# Mutating a minibinder against a Streptomyces methyltransferase

The starting design was a 68-residue minibinder that laid its β-sheet against a class I SAM-dependent methyltransferase from Streptomyces, possibly a single domain of that protein. All structures and effects on binding described here were computed, not measured.

Target: MSLFESAAVDYARHRPGIPDEVVRLLAGVLEGIDRPVLLDLGAGTGQVPAALVPAMPRIARVDLVDADEGMLREAAARLPSLPSAGTIAFHTMPAEEFTTPHAGYRNRRRIIT

Starting design: RLLIDKRLKGRRIFIFPLDEDEEPDEEGRRRFLFIIISPDGRDIVIREVEAPDEDEAEAEADARAEAL

Co-folded model of the target and the binder:
Amino acid sequence: MSLFESAAVDYARHRPGIPDEVVRLLAGVLEGIDRPVLLDLGAGTGQVPAALVPAMPRIARVDLVDADEGMLREAAARLPSLPSAGTIAFHTMPAEEFTTPHAGYRNRRRIIT
Amino acid sequence: RLLIDKRLKGRRIFIFPLDEDEEPDEEGRRRFLFIIISPDGRDIVIREVEAPDEDEAEAEADARAEAL
């Protein structure tokens, strides 16, 4: 089973989530947008917010959703805080059970992963 | 490196390959990142998916964009 090849697993744990080119594209798309919200469905160990948050300091809130609590625990260890004093929240549940946008999502652009 | 930048029924779709310098998995599938922007620009959906090649990745992105 390819997921248990030891070298591949070790390398996957140390990789950043999103290429710099993608981060720059998203920053351009969000230019001038204040306080967007990042929703990471199937967040795993948080690779996506780890790549996006440092490049987009206006992100007001990150919600990470994953059914595997162990994955979210690793994500929490990786993601200490948002630069603009926003909120990072973790939700252990299947992605299809996560409710559509909270009140905090109203009137904001959403980055949904 | 950006593979696809296109529009579909008001949505904007971007597709990037992930881990280009890694070999495909045992099933020959590669990893891609989709970025899909809704017609009103309010939602930006980012998905990592596995597909055997760029054509199949694009087909999956189209289907997800139509569902958005």

The binder's fourth strand paired with the target's strand at R110 and I112, and binder D43 formed a salt bridge with target R110. Alongside, binder F14, F16, L33, I35, I37, I44 and I46 covered a helical patch formed by target V22, L25, L26, V29 and L30. Each trial mutated the parent, the best binder so far, and was compared with it.

## Trial 1: R42Y and I46Y

Loop residue R42 made a backbone hydrogen bond with target R110, while I46, on the fourth strand, touched target L26 and T113. With both mutated to tyrosine, predicted binding was about the same, and the parent was retained. The pose shifted, Y42 reached target R108 and Y46 added target I18, but these extra contacts brought no clear benefit.

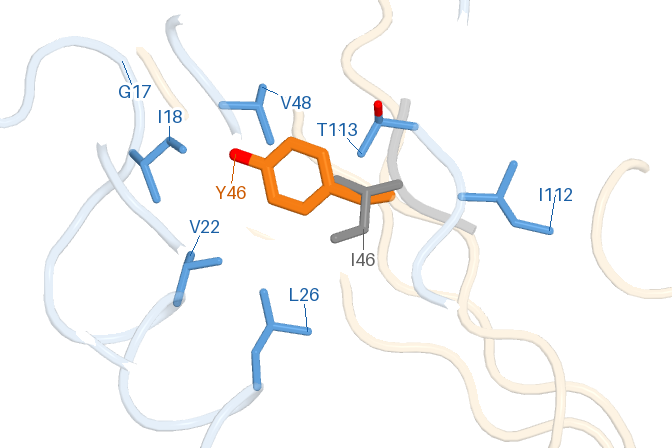
I46Y near target I18, L26 and T113, with the old side chain gray, the new one orange and target residues blue. Only one of the repeated predictions is pictured each time, with dashes for its possible hydrogen bonds; the text counts only contacts that most of the models share.

## Trial 2: I37T and I46V

On the third strand, I37 rested against target V29; I46 lay against target L26 and T113. Shortening both left predicted binding essentially unchanged, so the parent stayed. Neither new residue held a steady target contact, suggesting that the original side chains had contributed little.

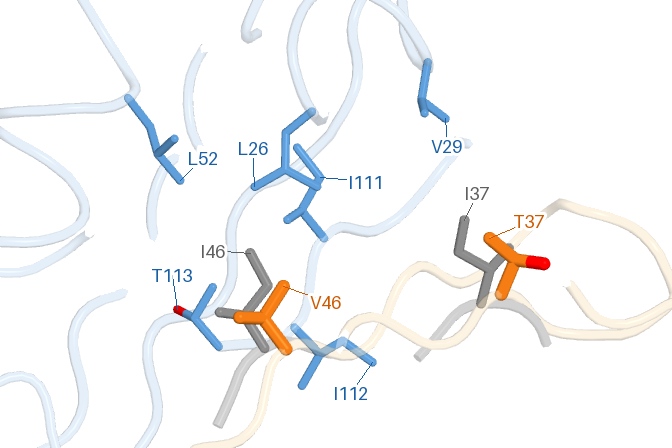
I46V and I37T near target L26, V29 and T113.

## Trial 3: R1M

R1 opened the first strand and hydrogen-bonded to target E21 through its backbone. Methionine here gave stronger predicted binding and was carried forward. The same hydrogen bond persisted in a shifted pose, and the contacts do not explain the gain.

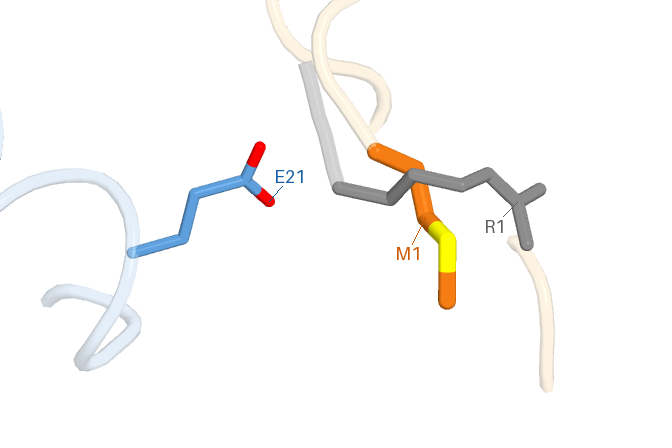
R1M beside target E21.

## Trial 4: L18Y and L33V

L18, in a loop, touched target P19, and L33, on the third strand, touched target V22. Predicted binding strengthened, and this design became the parent. Y18 covered target G17 and P19, while V33 met both P19 and V22. An aromatic ring can lie well against proline and exposed glycine backbone, although either mutation could have supplied the gain.

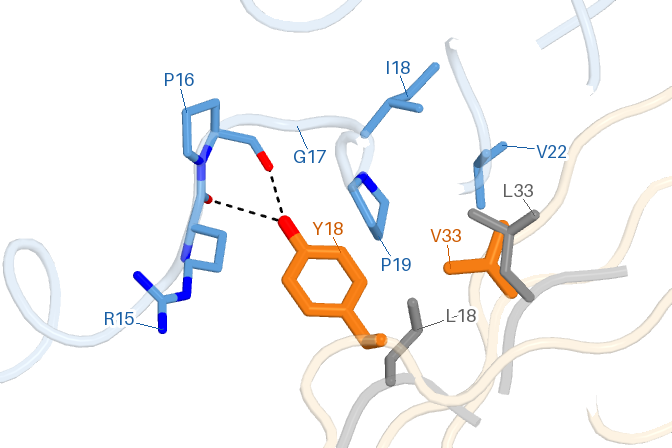
L18Y and L33V near target G17, P19 and V22.

## Trial 5: V45A and I46M

These fourth-strand neighbours contacted the target's strand, V45 at I112 and I46 at I112 and T113. The pair was set aside because predicted binding was weaker. In a shifted pose, A45 had no steady contact, and M46 met target V48 without the backbone bond to I112. Binder I44 also lost packing, so disruption around the paired strands may have been responsible.

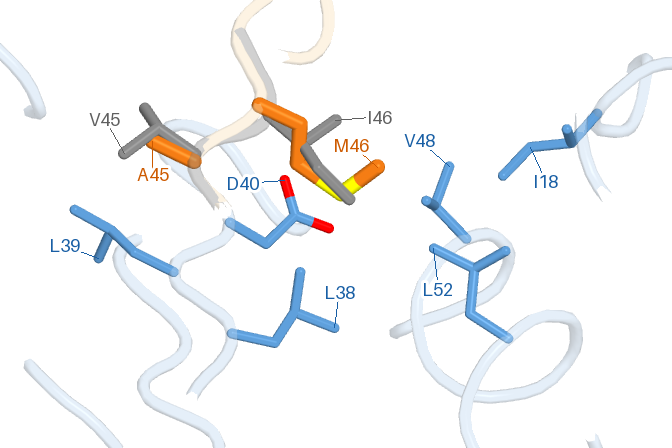
I46M and V45A near target I18, V48 and L52, with the old binder laid onto the new pose.

## Trial 6: I46L and E48I

I46 bonded to the backbone of target I112 and touched T113, whereas E48, farther along the strand, had no steady partner. The double mutant was predicted to bind more strongly and replaced the parent. L46 kept the backbone bond, I48 grazed target I18, and binder R47 lost hydrogen bonds. Removing a charge near hydrophobic surface may have helped, but the contacts offer no clear explanation.

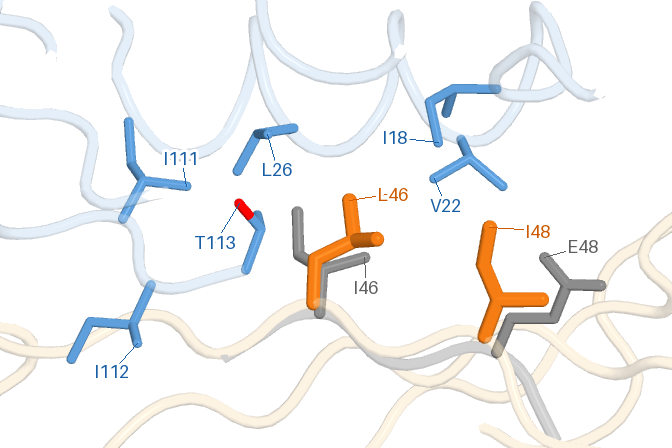
I46L and E48I near target I18, L26 and I112.

## Trial 7: P17T, I35V and R42F

P17, on the second strand, brushed target P19; I35, on the third, touched target V22 and L25; and R42 bonded to the backbone of target R110. Stronger predicted binding made this the new parent. T17 had no steady contact, V35 met target L25 and L26, and F42 added packing against target N107, R108 and R109. Replacing a positive charge with a ring plausibly suited this arginine-rich loop, though the three effects were not separated.

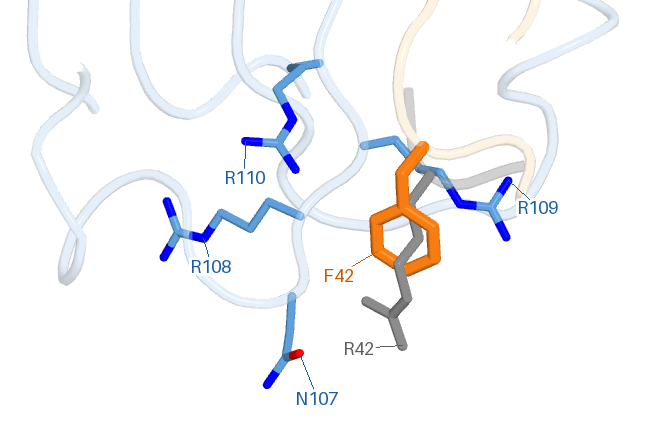
R42F beside target N107, R108, R109 and R110.

## Trial 8: F16K, Y18I and F42R

F16, on the second strand, covered target E21, V22 and L25, Y18 lay on target G17 and P19, and F42 lay along target N107 to R109. Predicted binding was far weaker without these three rings, and the parent stood. K16 formed a salt bridge with target E21 but left V22 and L25. Binder I18 lost the hydrogen bond that Y18 had made to target G17, and R42 only skimmed target R110. The new charge pair apparently could not offset the combined losses.

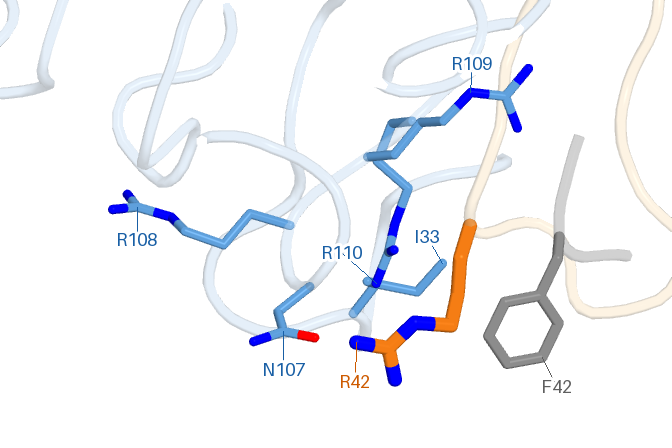
F42R near target N107, R108, R109 and R110.

## Trial 9: F16H

Here only F16, the ring over target E21, V22 and L25, was changed. Histidine weakened predicted binding greatly and was not kept. H16 touched target P19, E21 and V22 but no longer reached L25. A smaller, more polar ring was probably a poor match for this hydrophobic patch.

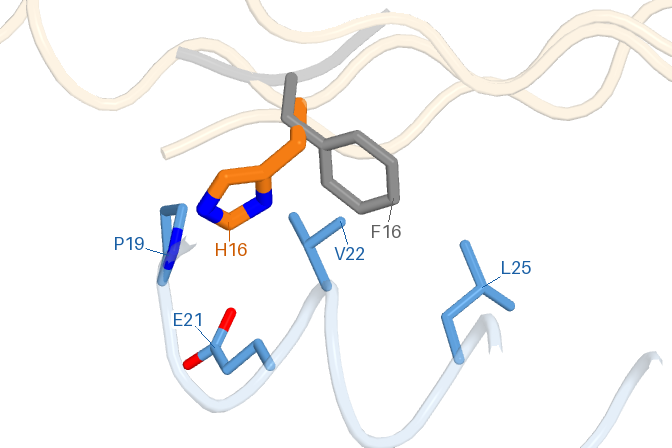
F16H near target P19, E21, V22 and L25.

## Trial 10: F16G, E26Q and R31M

F16 sat on the target's helix, while binder E26, in a loop, and R31, on the third strand, had no steady target contacts. The result was much weaker predicted binding, leaving the parent in place. None of the new residues held the target steadily. Loss of the phenyl ring was the likeliest cause, consistent with F16H, although the other mutations may have contributed.

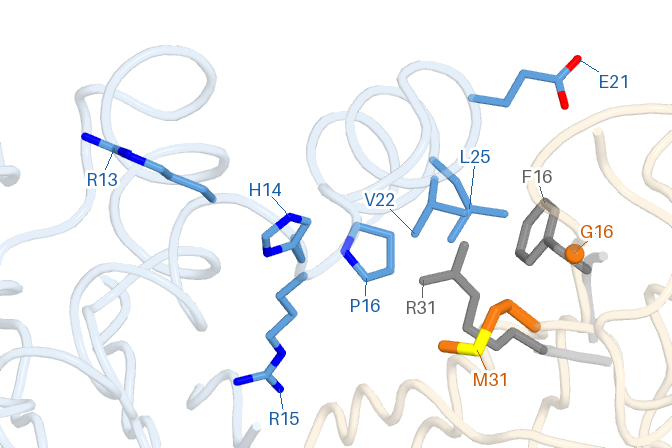
F16G and R31M near target R15, E21, V22 and L25.

## Trial 11: F42D

F42 lay against target N107, R108 and R109. With aspartate in its place, predicted binding was weaker, and phenylalanine was retained. D42 preserved the backbone bond to target R110 but lost the packing and formed no salt bridge. Despite its positive charge, this loop seemed to favor a broad nonpolar side chain over a short acidic one.

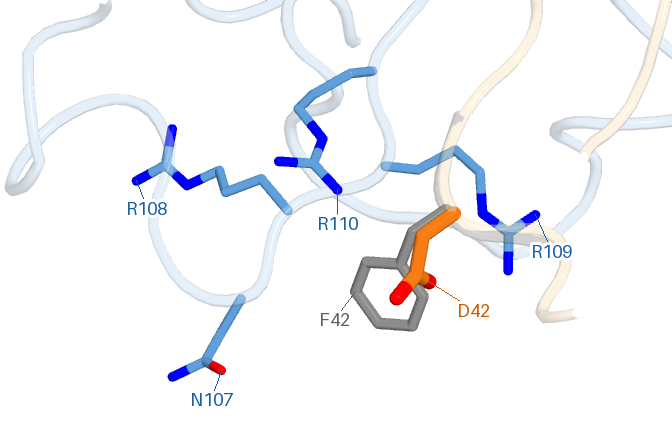
F42D beside target N107, R108, R109 and R110.

## Trial 12: Y18E and V45Q

Y18 covered target G17 and P19 and hydrogen-bonded to the G17 backbone; V45 only brushed target I112. This variant fell behind the parent in predicted binding and was dropped. E18 had no steady contact, while Q45 remained marginal. The lost tyrosine interactions were the more likely cause, but were not tested alone.

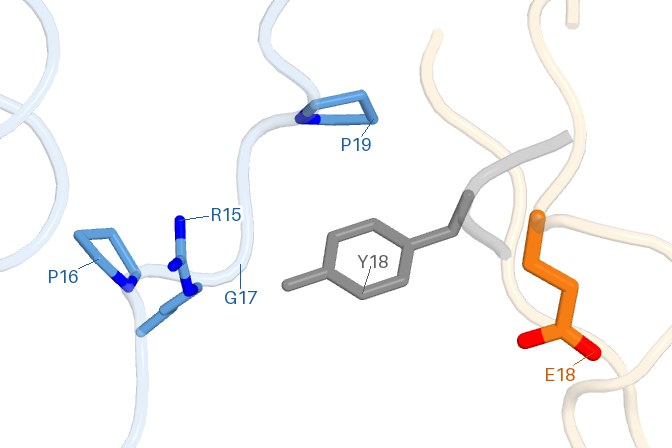
Y18E near target P16, G17 and P19.

## Trial 13: Y18W

This mutation enlarged the ring that rested on target G17 and P19. Predicted binding weakened, so tyrosine stayed. W18 touched more of the target's loop, from P16 to P19, yet lacked the hydrogen bond to G17. Tyrosine's fit and hydrogen bonding apparently mattered more than wider coverage.

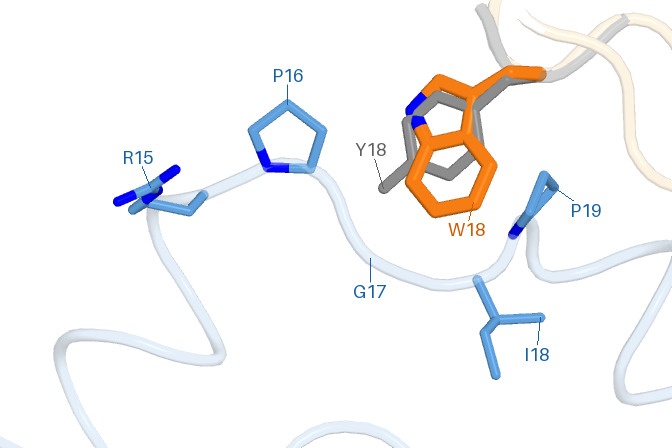
Y18W near target P16, G17, I18 and P19.

## Trial 14: L2R, F14Y and I48V

L2, on the first strand, grazed target E21; F14, on the second, rested on target L25; and I48 brushed target G17. Together the mutations gave weaker predicted binding and were discarded. R2 gained a salt bridge and a backbone hydrogen bond with target E21, Y14 stayed on L25, and V48 lost contact. The cause is unclear, but once again a salt bridge to E21 did not ensure a gain.

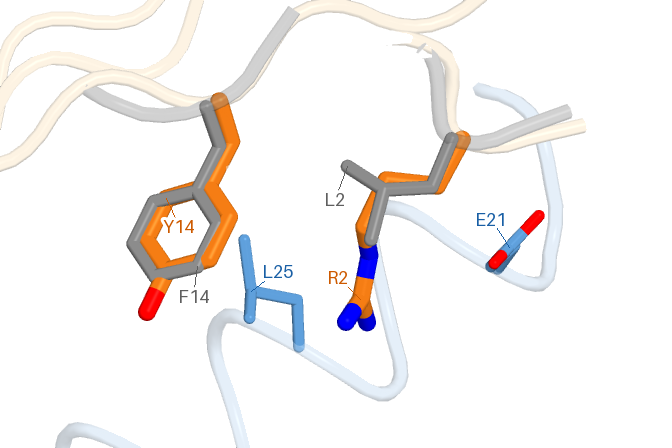
L2R and F14Y near target E21 and L25.

## Trial 15: E50K

E50, on the fourth strand, had no steady contact with the target. Reversing its charge made little difference to predicted binding, and the parent was kept. K50 also found no partner, as expected for a position outside the interface.

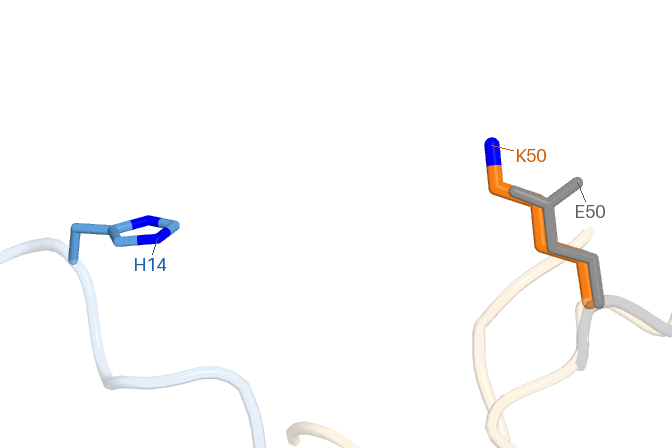
E50K near target H14.

## Trial 16: Y18I and L46I

Y18 lay on target G17 and P19, and L46 now touched target I18 while bonding to the I112 backbone. Isoleucine at both positions was predicted to bind more weakly and was not adopted. Binder I18 scarcely reached target P19, while I46 kept the backbone bond and packed against target L26 and T113. The result fits the other losses of Y18, though a cost from L46I cannot be excluded.

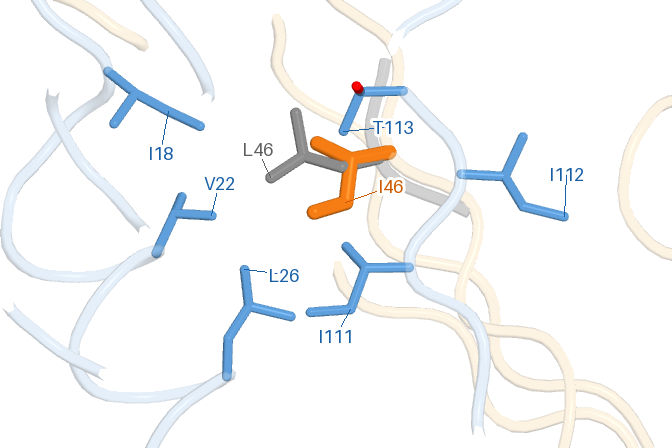
L46I near target I18, L26, I112 and T113.

## The resulting design

The best design came from trial 7 and carried R1M, P17T, L18Y, L33V, I35V, R42F, I46L and E48I. Its predicted binding was far stronger than that of the starting design, and its interface was modelled with confidence.

Final design: MLLIDKRLKGRRIFIFTYDEDEEPDEEGRRRFVFVIISPDGFDIVLRIVEAPDEDEAEAEADARAEAL

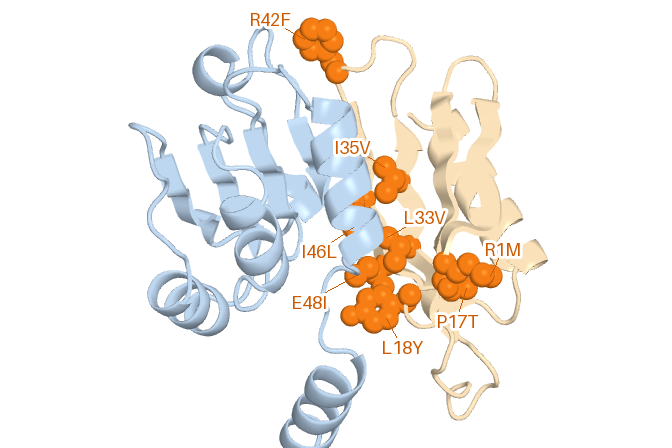
The whole final complex, with the target pale blue, the binder pale orange and side chains that differ from the start as orange spheres.

## What this target wants from a binder

The predictions favor a binder strand paired with target R110 and I112 through positions 42, 44 and 46, beside a hydrophobic sheet face covering the target's helical patch. In the best design, binder F14, V33, V35, I37 and I44 supplied much of that face, and D43 kept its salt bridge to target R110.

Three aromatic binder positions had the clearest support from single mutations. The predictions favor phenylalanine at 16 over target V22 and L25, tyrosine at 18 to cover target P19 and hydrogen-bond to G17, and phenylalanine at 42 along target N107 to R109. Position 46 appeared more tolerant among hydrophobic residues, though it was never mutated alone.

The predictions argue against small or polar residues at 16, tryptophan at 18, charges at 42 and poses that disturb the strand pairing. Neither extra contacts nor a salt bridge to target E21 was enough to guarantee stronger predicted binding.